# Side-chain swaps in a nanobody against a PucR family transcriptional regulator

An aspartate on a helix, flanked by valines and alanines, marks the site studied here on a PucR family transcriptional regulator from Actinomycetes. The sequence used may be a single domain of that protein. All structures and changes in binding described here were predicted by computation, and none was measured.

Target sequence: MIDTSALHSAGTGPPVPAESSVEVDRIRRRFTELSVRAAEEAAGLVRRLLDELAEQLAQPSVPDLGAAVIPDQLAVLVFDIYAAGGGSDLTERLTALRRSLP

Starting nanobody (VHH): QVQLQESGGGLVQPGGSLRLSCIASGRTSSIQMMGWFRQVPGKERTFVSGIFFFNDNIYYVNSVKGRFTISRDRAKNTVYLQMNSLKPEDTAVYYCAAIARGLTFDYWGQGTQVTVSS

This is the structural model for those sequences.
Amino acid sequence: MIDTSALHSAGTGPPVPAESSVEVDRIRRRFTELSVRAAEEAAGLVRRLLDELAEQLAQPSVPDLGAAVIPDQLAVLVFDIYAAGGGSDLTERLTALRRSLP
Amino acid sequence: QVQLQESGGGLVQPGGSLRLSCIASGRTSSIQMMGWFRQVPGKERTFVSGIFFFNDNIYYVNSVKGRFTISRDRAKNTVYLQMNSLKPEDTAVYYCAAIARGLTFDYWGQGTQVTVSS
């Protein structure tokens, strides 16, 4: 059994490609620009990807902690997908998601 | 592999203040997020506040914004919840919770009672 519990963003980063990292940062910035109501709509769109990534990781559904938390939840799952070696089309999915936000 | 212990609950009058503490022990380097949930009897636990350790971003549920402040002491592996301007509707058992892997809160304290009553 491989112990992955020690994966931490500080000091020894997993290989999130710059392209994916940029798209996550753009989504995070978009959330800071939206009104409360528009951010709730955006959160619904992002949650669709969160659920797909959690399923790919064989994890339970992502807890609903409110719309403001969504971009950081996405950042964690993107990190986990790449750490598991599974991000071959993830940048394209992130770009499509970003373009769909209000 | 992570143990959480809350303290600081109690009985206060409306408008009063309490400070909750949650000390983490065990494999604390694996913690990615800590936060506070609360539970009224007969209802599900609900999120109150949390802090992501990878970027120190802090979140609050709307009903506590401006009244509650979460903070952490990295050296002591402790997270605090300063609760000001307490209202009767804040009465609940408060739980500290942590995420060590993924986004699932797998680690929970035993809870500390907060009662706001005249």

Residues are numbered sequentially along each chain, not by an antibody scheme. In the starting model, the target's aspartate, D72, took hydrogen bonds from the binder's N55, N57 and Y59 in CDR2, while F52 and F54 lay against the same helix. The binder's framework residues F37 and F47, together with F105 in CDR3, met L65 in a target loop. Each round altered the current lead, meaning the best design so far, and was judged against it.

## Round 1: S29D and L103A

Two binder residues were swapped together. S29, in CDR1, had no consistent contact with the target, whereas L103, in CDR3, rested on the target's V62, Q73, V76 and L77.

Predicted affinity rose, and both swaps were kept. D29 only grazed the target's A6, and A103 still met V62 and L77. The binder's Q32 and T104 gained contact with the target's V76 and P60, respectively, while Y59 stopped packing against D72. A smaller residue at 103 may have let its neighbours settle closer, but this round could not separate the two swaps.

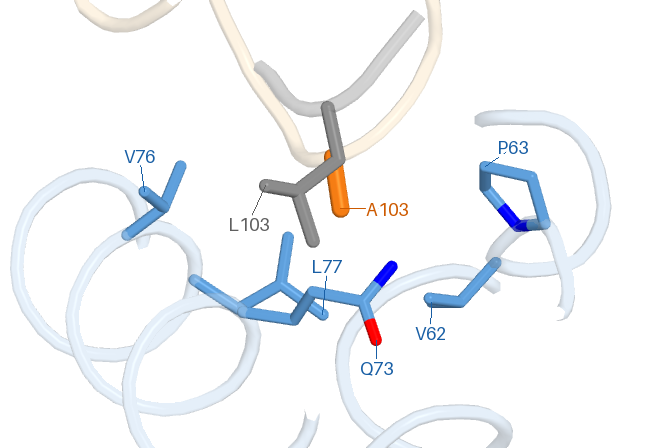
L103A near the target's V62, Q73, V76 and L77, with the old side chain gray, the new one orange and target residues blue. Each close-up shows one of several predicted models, with close polar atoms joined by dashes; the text counts only contacts that most of the models share.

## Round 2: G102A

This swap added a methyl group to the binder's G102, a CDR3 residue whose backbone was hydrogen-bonded to the target's D80.

The result was a predicted loss, and glycine stayed. A102 touched the target's Q59 but lacked the bond to D80. The methyl group may have shifted the backbone away from that carboxylate.

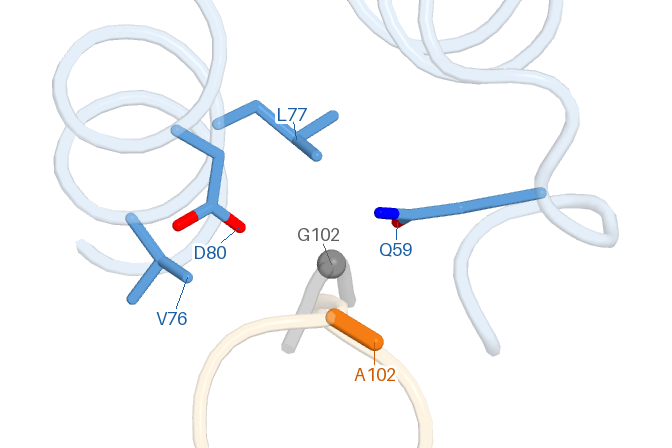
G102A with the target's Q59, V76, L77 and D80.

## Round 3: R101P

The binder's R101, also in CDR3, had only brushed the target's Q59 and D80 before it was changed to proline.

The swap was predicted to destabilize the complex and was dropped. P101 made no lasting contact, and the binder's A103 traded its packing on the target's V62 for a backbone hydrogen bond to Q59. Proline's ring probably reshaped the loop, and a positive charge near D80 was also lost.

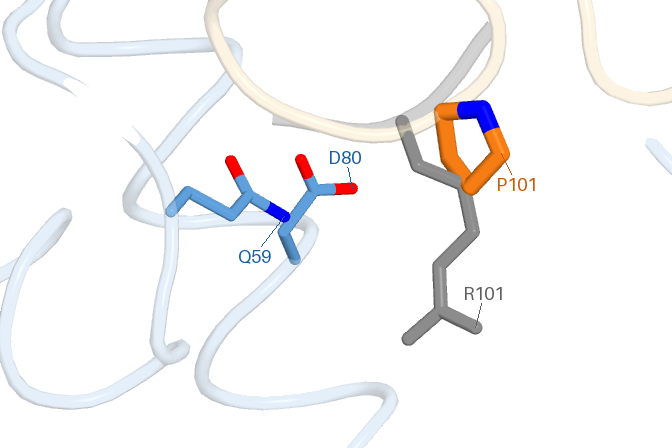
R101P beside the target's Q59 and D80.

## Round 4: T104D

Aspartate replaced the binder's T104, a CDR3 residue lying against P60 in a target loop.

Predicted affinity fell, so the current lead was unchanged. D104 met the target's P63 instead of P60, and the binder's Y59 packed on D72 again. Proline rings offer a carboxylate no hydrogen bond, so the cost of partly shielding the charge from water probably went unpaid.

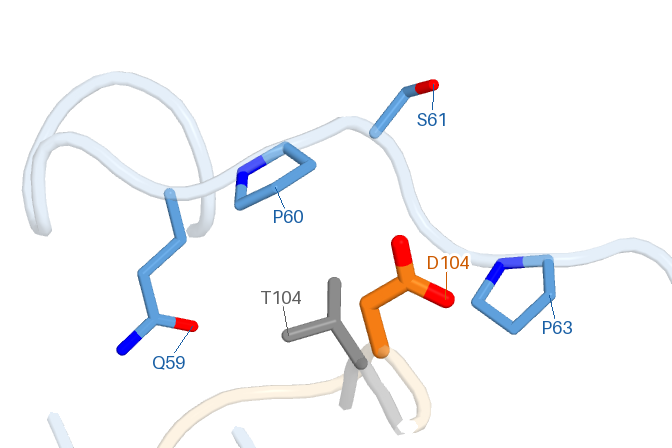
T104D alongside the target's Q59, P60, S61 and P63.

## Round 5: F54V and Y59A

Two aromatic residues in the binder's CDR2 were shortened at once. F54 had covered the target's L7, D72, A75 and V76, and Y59 had lain on A68 and V69 while hydrogen-bonding to D72.

The pair brought a large predicted loss and was discarded. No reliable binding pose emerged. Removing a broad nonpolar surface along with a hydrogen bond was a likely cause, though the share of each swap was unknown.

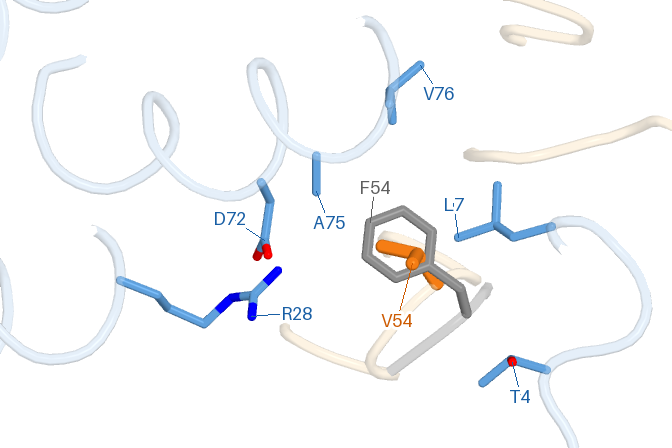
F54V, overlaid on the earlier design's pose, with the target's L7, D72, A75 and V76.

## Round 6: F54I

The binder's F54 was now changed alone, with isoleucine replacing the ring that spanned the target's L7, D72, A75 and V76.

This was expected to reduce affinity, and phenylalanine was retained. I54 made only a glancing contact with A75, and added packing of the binder's N57 and Y59 on D72 did not compensate. Hydrophobicity alone seemed insufficient, as a short, branched side chain could not cover the same surface as the ring.

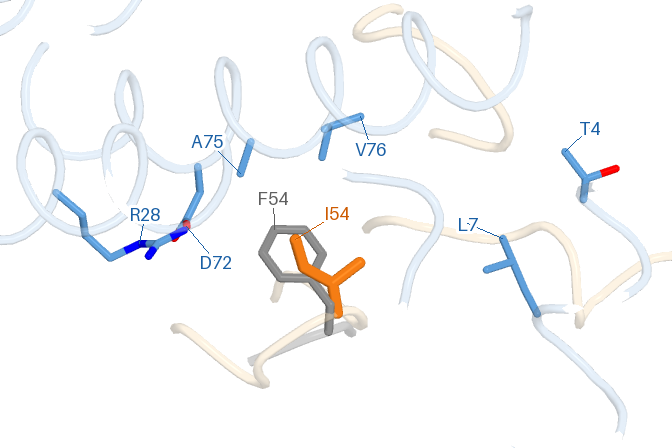
F54I among the target's L7, D72, A75 and V76.

## Round 7: T104V

The binder's T104, in contact with the target's P60, became valine, which has a similar shape but a methyl group in place of the hydroxyl.

The swap was predicted to be helpful and entered the current lead. V104 lightly touched the target's Q59, P60 and P63, while the binder's F37 and Y59 picked up packing on L65 and D72, respectively. Together with round 4, this suggested that the proline-rich loop prefers a nonpolar neighbour, although such light contacts explained the gain only in part.

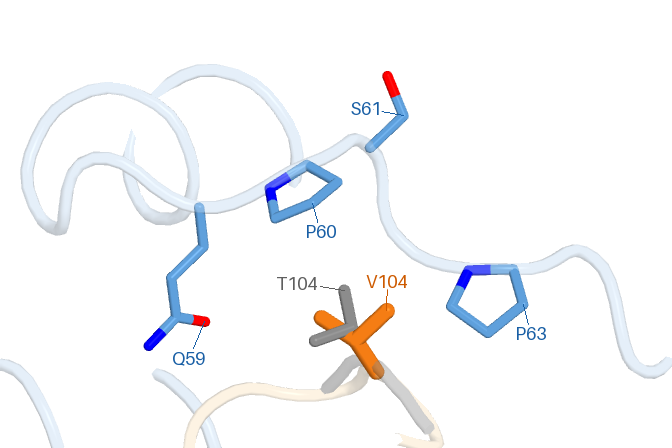
T104V next to the target's Q59, P60, S61 and P63.

## Round 8: G102R

A long, positively charged side chain was placed at the binder's G102, whose backbone bonded to the target's D80.

The swap was predicted to be harmless but no better, and it was not adopted. R102 preserved the backbone bond and leaned on the target's Q59. The binder's A103 reached V76, but Q32 lost a hydrogen bond to D80. Gains and losses may have cancelled. Unlike alanine, arginine left the backbone bond intact, so size alone did not govern this position.

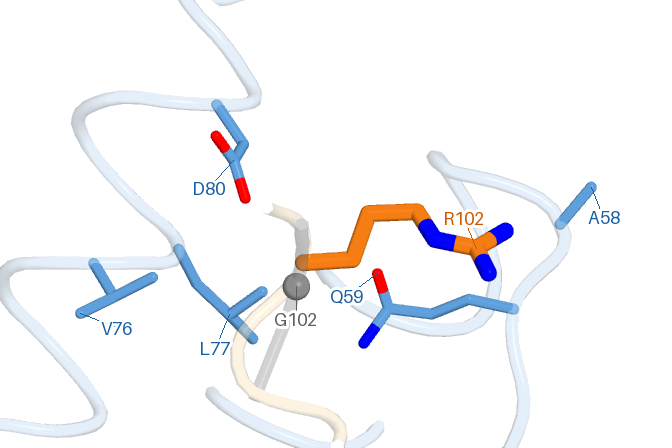
G102R with the target's Q59, V76, L77 and D80.

## Round 9: F52E

Glutamate was substituted for the binder's F52, a CDR2 ring seated on the target's V69, D72 and V76.

Predicted affinity fell sharply, and the swap was rejected. The variant could not be placed on the target with confidence. Loss of the ring's packing between the valines was a probable cause, perhaps compounded by repulsion from D72.

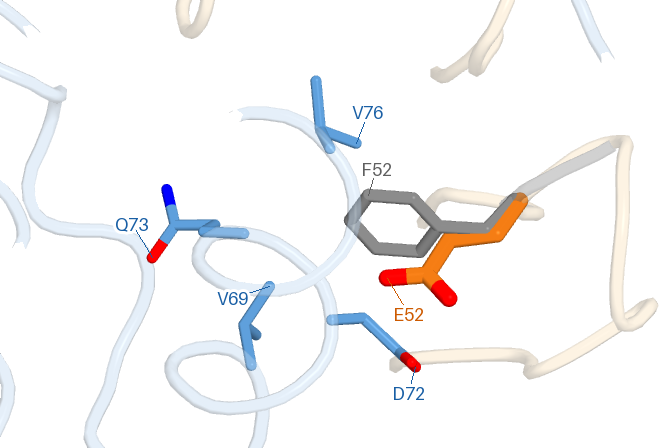
F52E, overlaid on the earlier design's pose, with the target's V69, D72, Q73 and V76.

## Round 10: Y59K

The binder's Y59, which lay along the target's A68, V69 and D72 and hydrogen-bonded to that aspartate, was changed to lysine.

This was predicted to destabilize the complex severely, so tyrosine remained. No dependable pose was found. Lysine could in principle pair with D72, but a flexible chain probably could not replace a ring that both covers nonpolar surface and holds a hydroxyl in position.

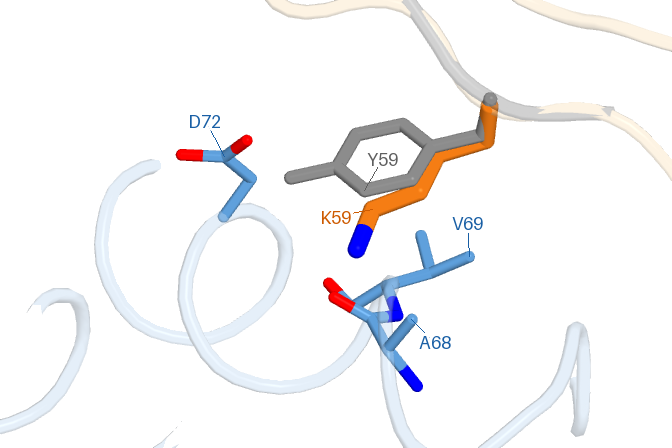
Y59K, overlaid on the earlier design's pose, with the target's A68, V69 and D72.

## Round 11: A103G

This swap removed the methyl group of the binder's A103, which touched the target's V62 and L77.

A predicted gain followed, and glycine was carried forward. G103 skimmed the target's V62, P63, V76, L77 and D80 without packing firmly on any. Consistent with round 1, a close backbone approach or greater loop flexibility may have mattered more here than side-chain burial.

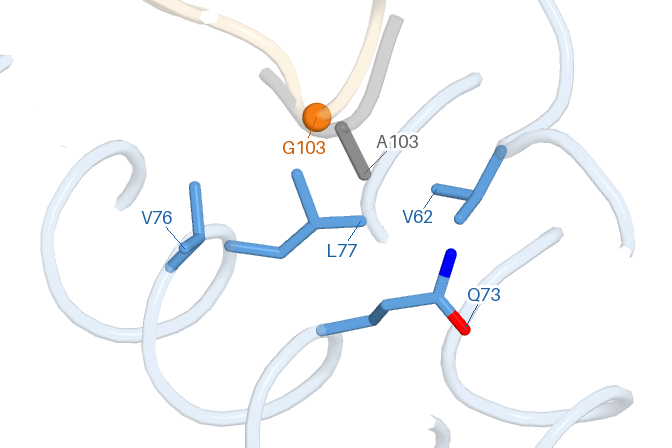
A103G facing the target's V62, Q73, V76 and L77.

## Round 12: Q32R

The binder's Q32, a CDR1 residue resting on the target's V76, was changed to arginine.

The swap was expected to enhance affinity and became part of the current lead. R32 kept the V76 contact and formed a salt bridge with the target's D80, while the binder's M33 came to lie on L65. Arginine probably suited the spot because its aliphatic stem could cover the valine while its charged tip reached the carboxylate.

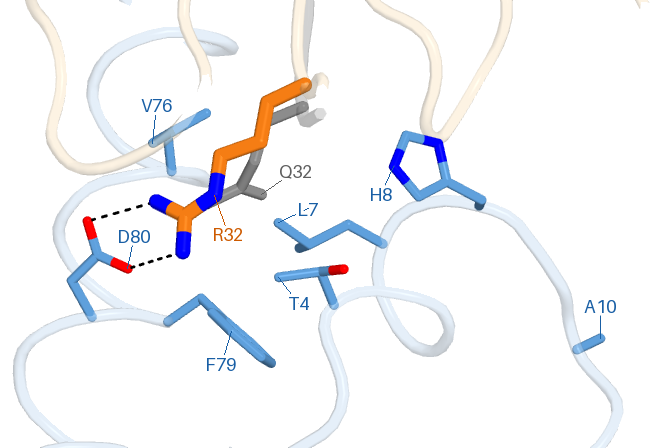
Q32R near the target's L7, V76, F79 and D80.

## Round 13: G102R

Arginine was tried again at the binder's G102, still backbone-bonded to the target's D80, in a lead that now carried G103 and R32.

This time the predicted loss was large, and glycine was kept. The modelling gave no trustworthy pose. Two arginines may have crowded and repelled each other near D80, or the loop containing G103 may have left less room. Either way, the tolerance seen in round 8 depended on the surrounding sequence.

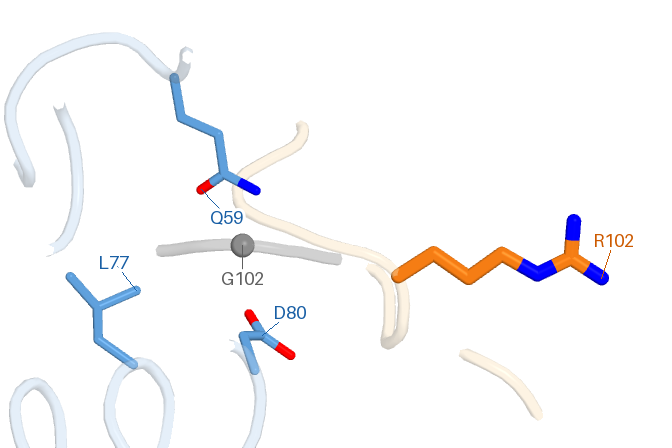
G102R, overlaid on the earlier design's pose, with the target's Q59, L77 and D80.

## Round 14: F52A

Alanine replaced the binder's F52, trimming the side chain that met the target's V69, D72 and V76 to a methyl group.

The swap was predicted to be very harmful and was set aside. The binder's placement became uncertain. Because alanine adds no charge, repulsion was not needed to explain a loss at this position, and the missing ring was the likelier cause.

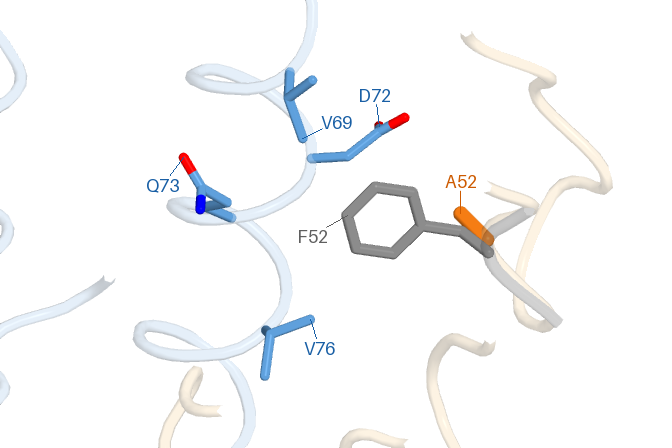
F52A with the target's V69, D72, Q73 and V76.

## Round 15: F52G

The binder's F52 was next changed to glycine, leaving no side chain where it had covered the target's V69, D72 and V76.

Predicted affinity dropped steeply, and the current lead stood. Again there was no credible pose. In contrast to position 103, removing bulk here probably left a gap over the helix, and it may also have loosened CDR2.

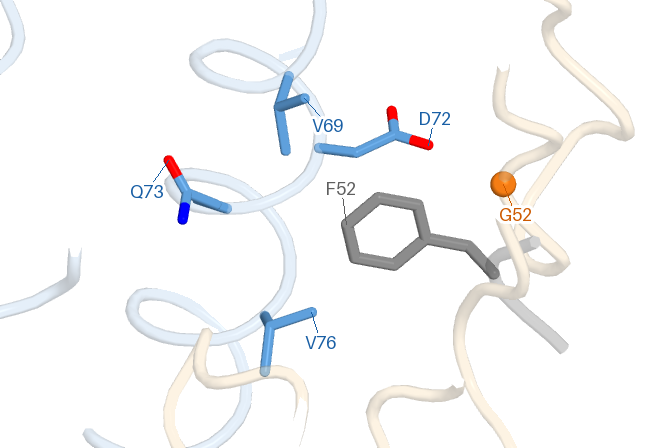
F52G with the target's V69, D72, Q73 and V76.

## Round 16: F105L

Leucine took the place of the binder's F105, a CDR3 residue lying on the target's P63 and L65.

The outcome was a predicted loss, and the swap was not kept. L105 held on to P63 but no longer reached L65. New packing by the binder's N57, R101 and V104 on the target's D72, D80 and Q59, respectively, did not make up the difference. The larger ring appeared necessary to bridge both loop residues.

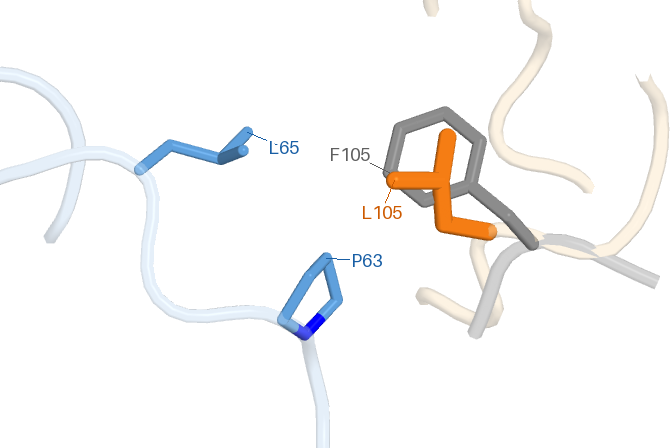
F105L beside the target's P63 and L65.

## Round 17: F52N

Asparagine, neutral and polar, was placed at the binder's F52, which had rested on the target's V69, D72 and V76.

The swap was expected to reduce affinity greatly and was discarded. No well-defined pose was obtained. An amide could in principle bond to D72, but like the other replacements here it lacked the ring's broad nonpolar face, probably their shared defect.

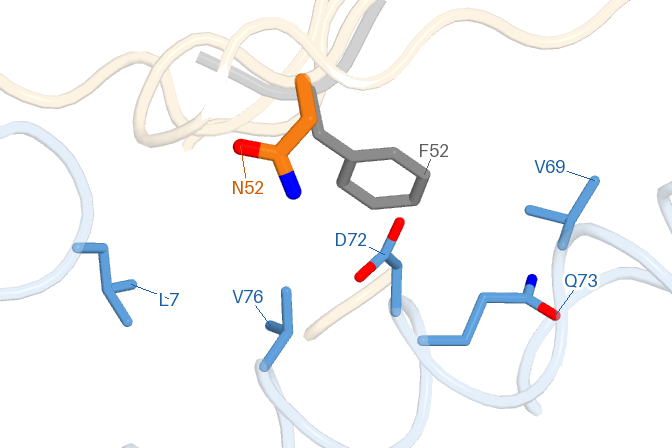
F52N, overlaid on the earlier design's pose, with the target's L7, V69, D72, Q73 and V76.

## The resulting design

The best design was the lead from round 12, which differed from the start by S29D, Q32R, L103G and T104V. Its predicted affinity was far higher than that of the starting nanobody, and its interface was modelled with confidence.

Sequence of this design: QVQLQESGGGLVQPGGSLRLSCIASGRTDSIRMMGWFRQVPGKERTFVSGIFFFNDNIYYVNSVKGRFTISRDRAKNTVYLQMNSLKPEDTAVYYCAAIARGGVFDYWGQGTQVTVSS

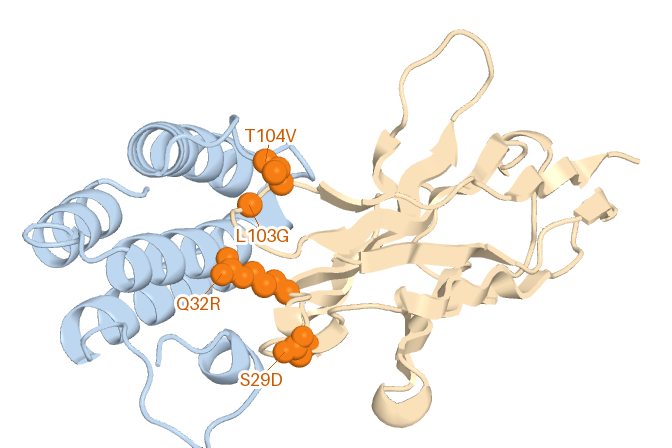
The whole final complex, with the target pale blue, the binder pale orange and the side chains that differ from the start as orange spheres.

## What the target wants from a binder

Along the target helix, the predictions favored aromatic rings: the binder's F52 over V69 and V76, F54 over L7, A75 and V76, and Y59 over A68 and V69. The target's D72 took hydrogen bonds from the binder's Y59, N55 and N57, although the two asparagines were never varied. At the target's D80, the preferred arrangement combined a salt bridge from R32 with a backbone hydrogen bond from G102.

On the loop side, the predictions favored glycine at binder position 103, a small nonpolar residue at 104 beside the target's P60, and phenylalanine at 105 across P63 and L65. The binder's M33, F37 and F47 also covered L65 but were not swapped, and the value of D29 was never isolated.

The predictions argued against replacing the binder's rings at 52, 54, 59 or 105 with the non-aromatic residues tried. They also disfavored proline at 101, alanine at 102, aspartate at 104, and arginine at 102 once R32 and G103 were in place.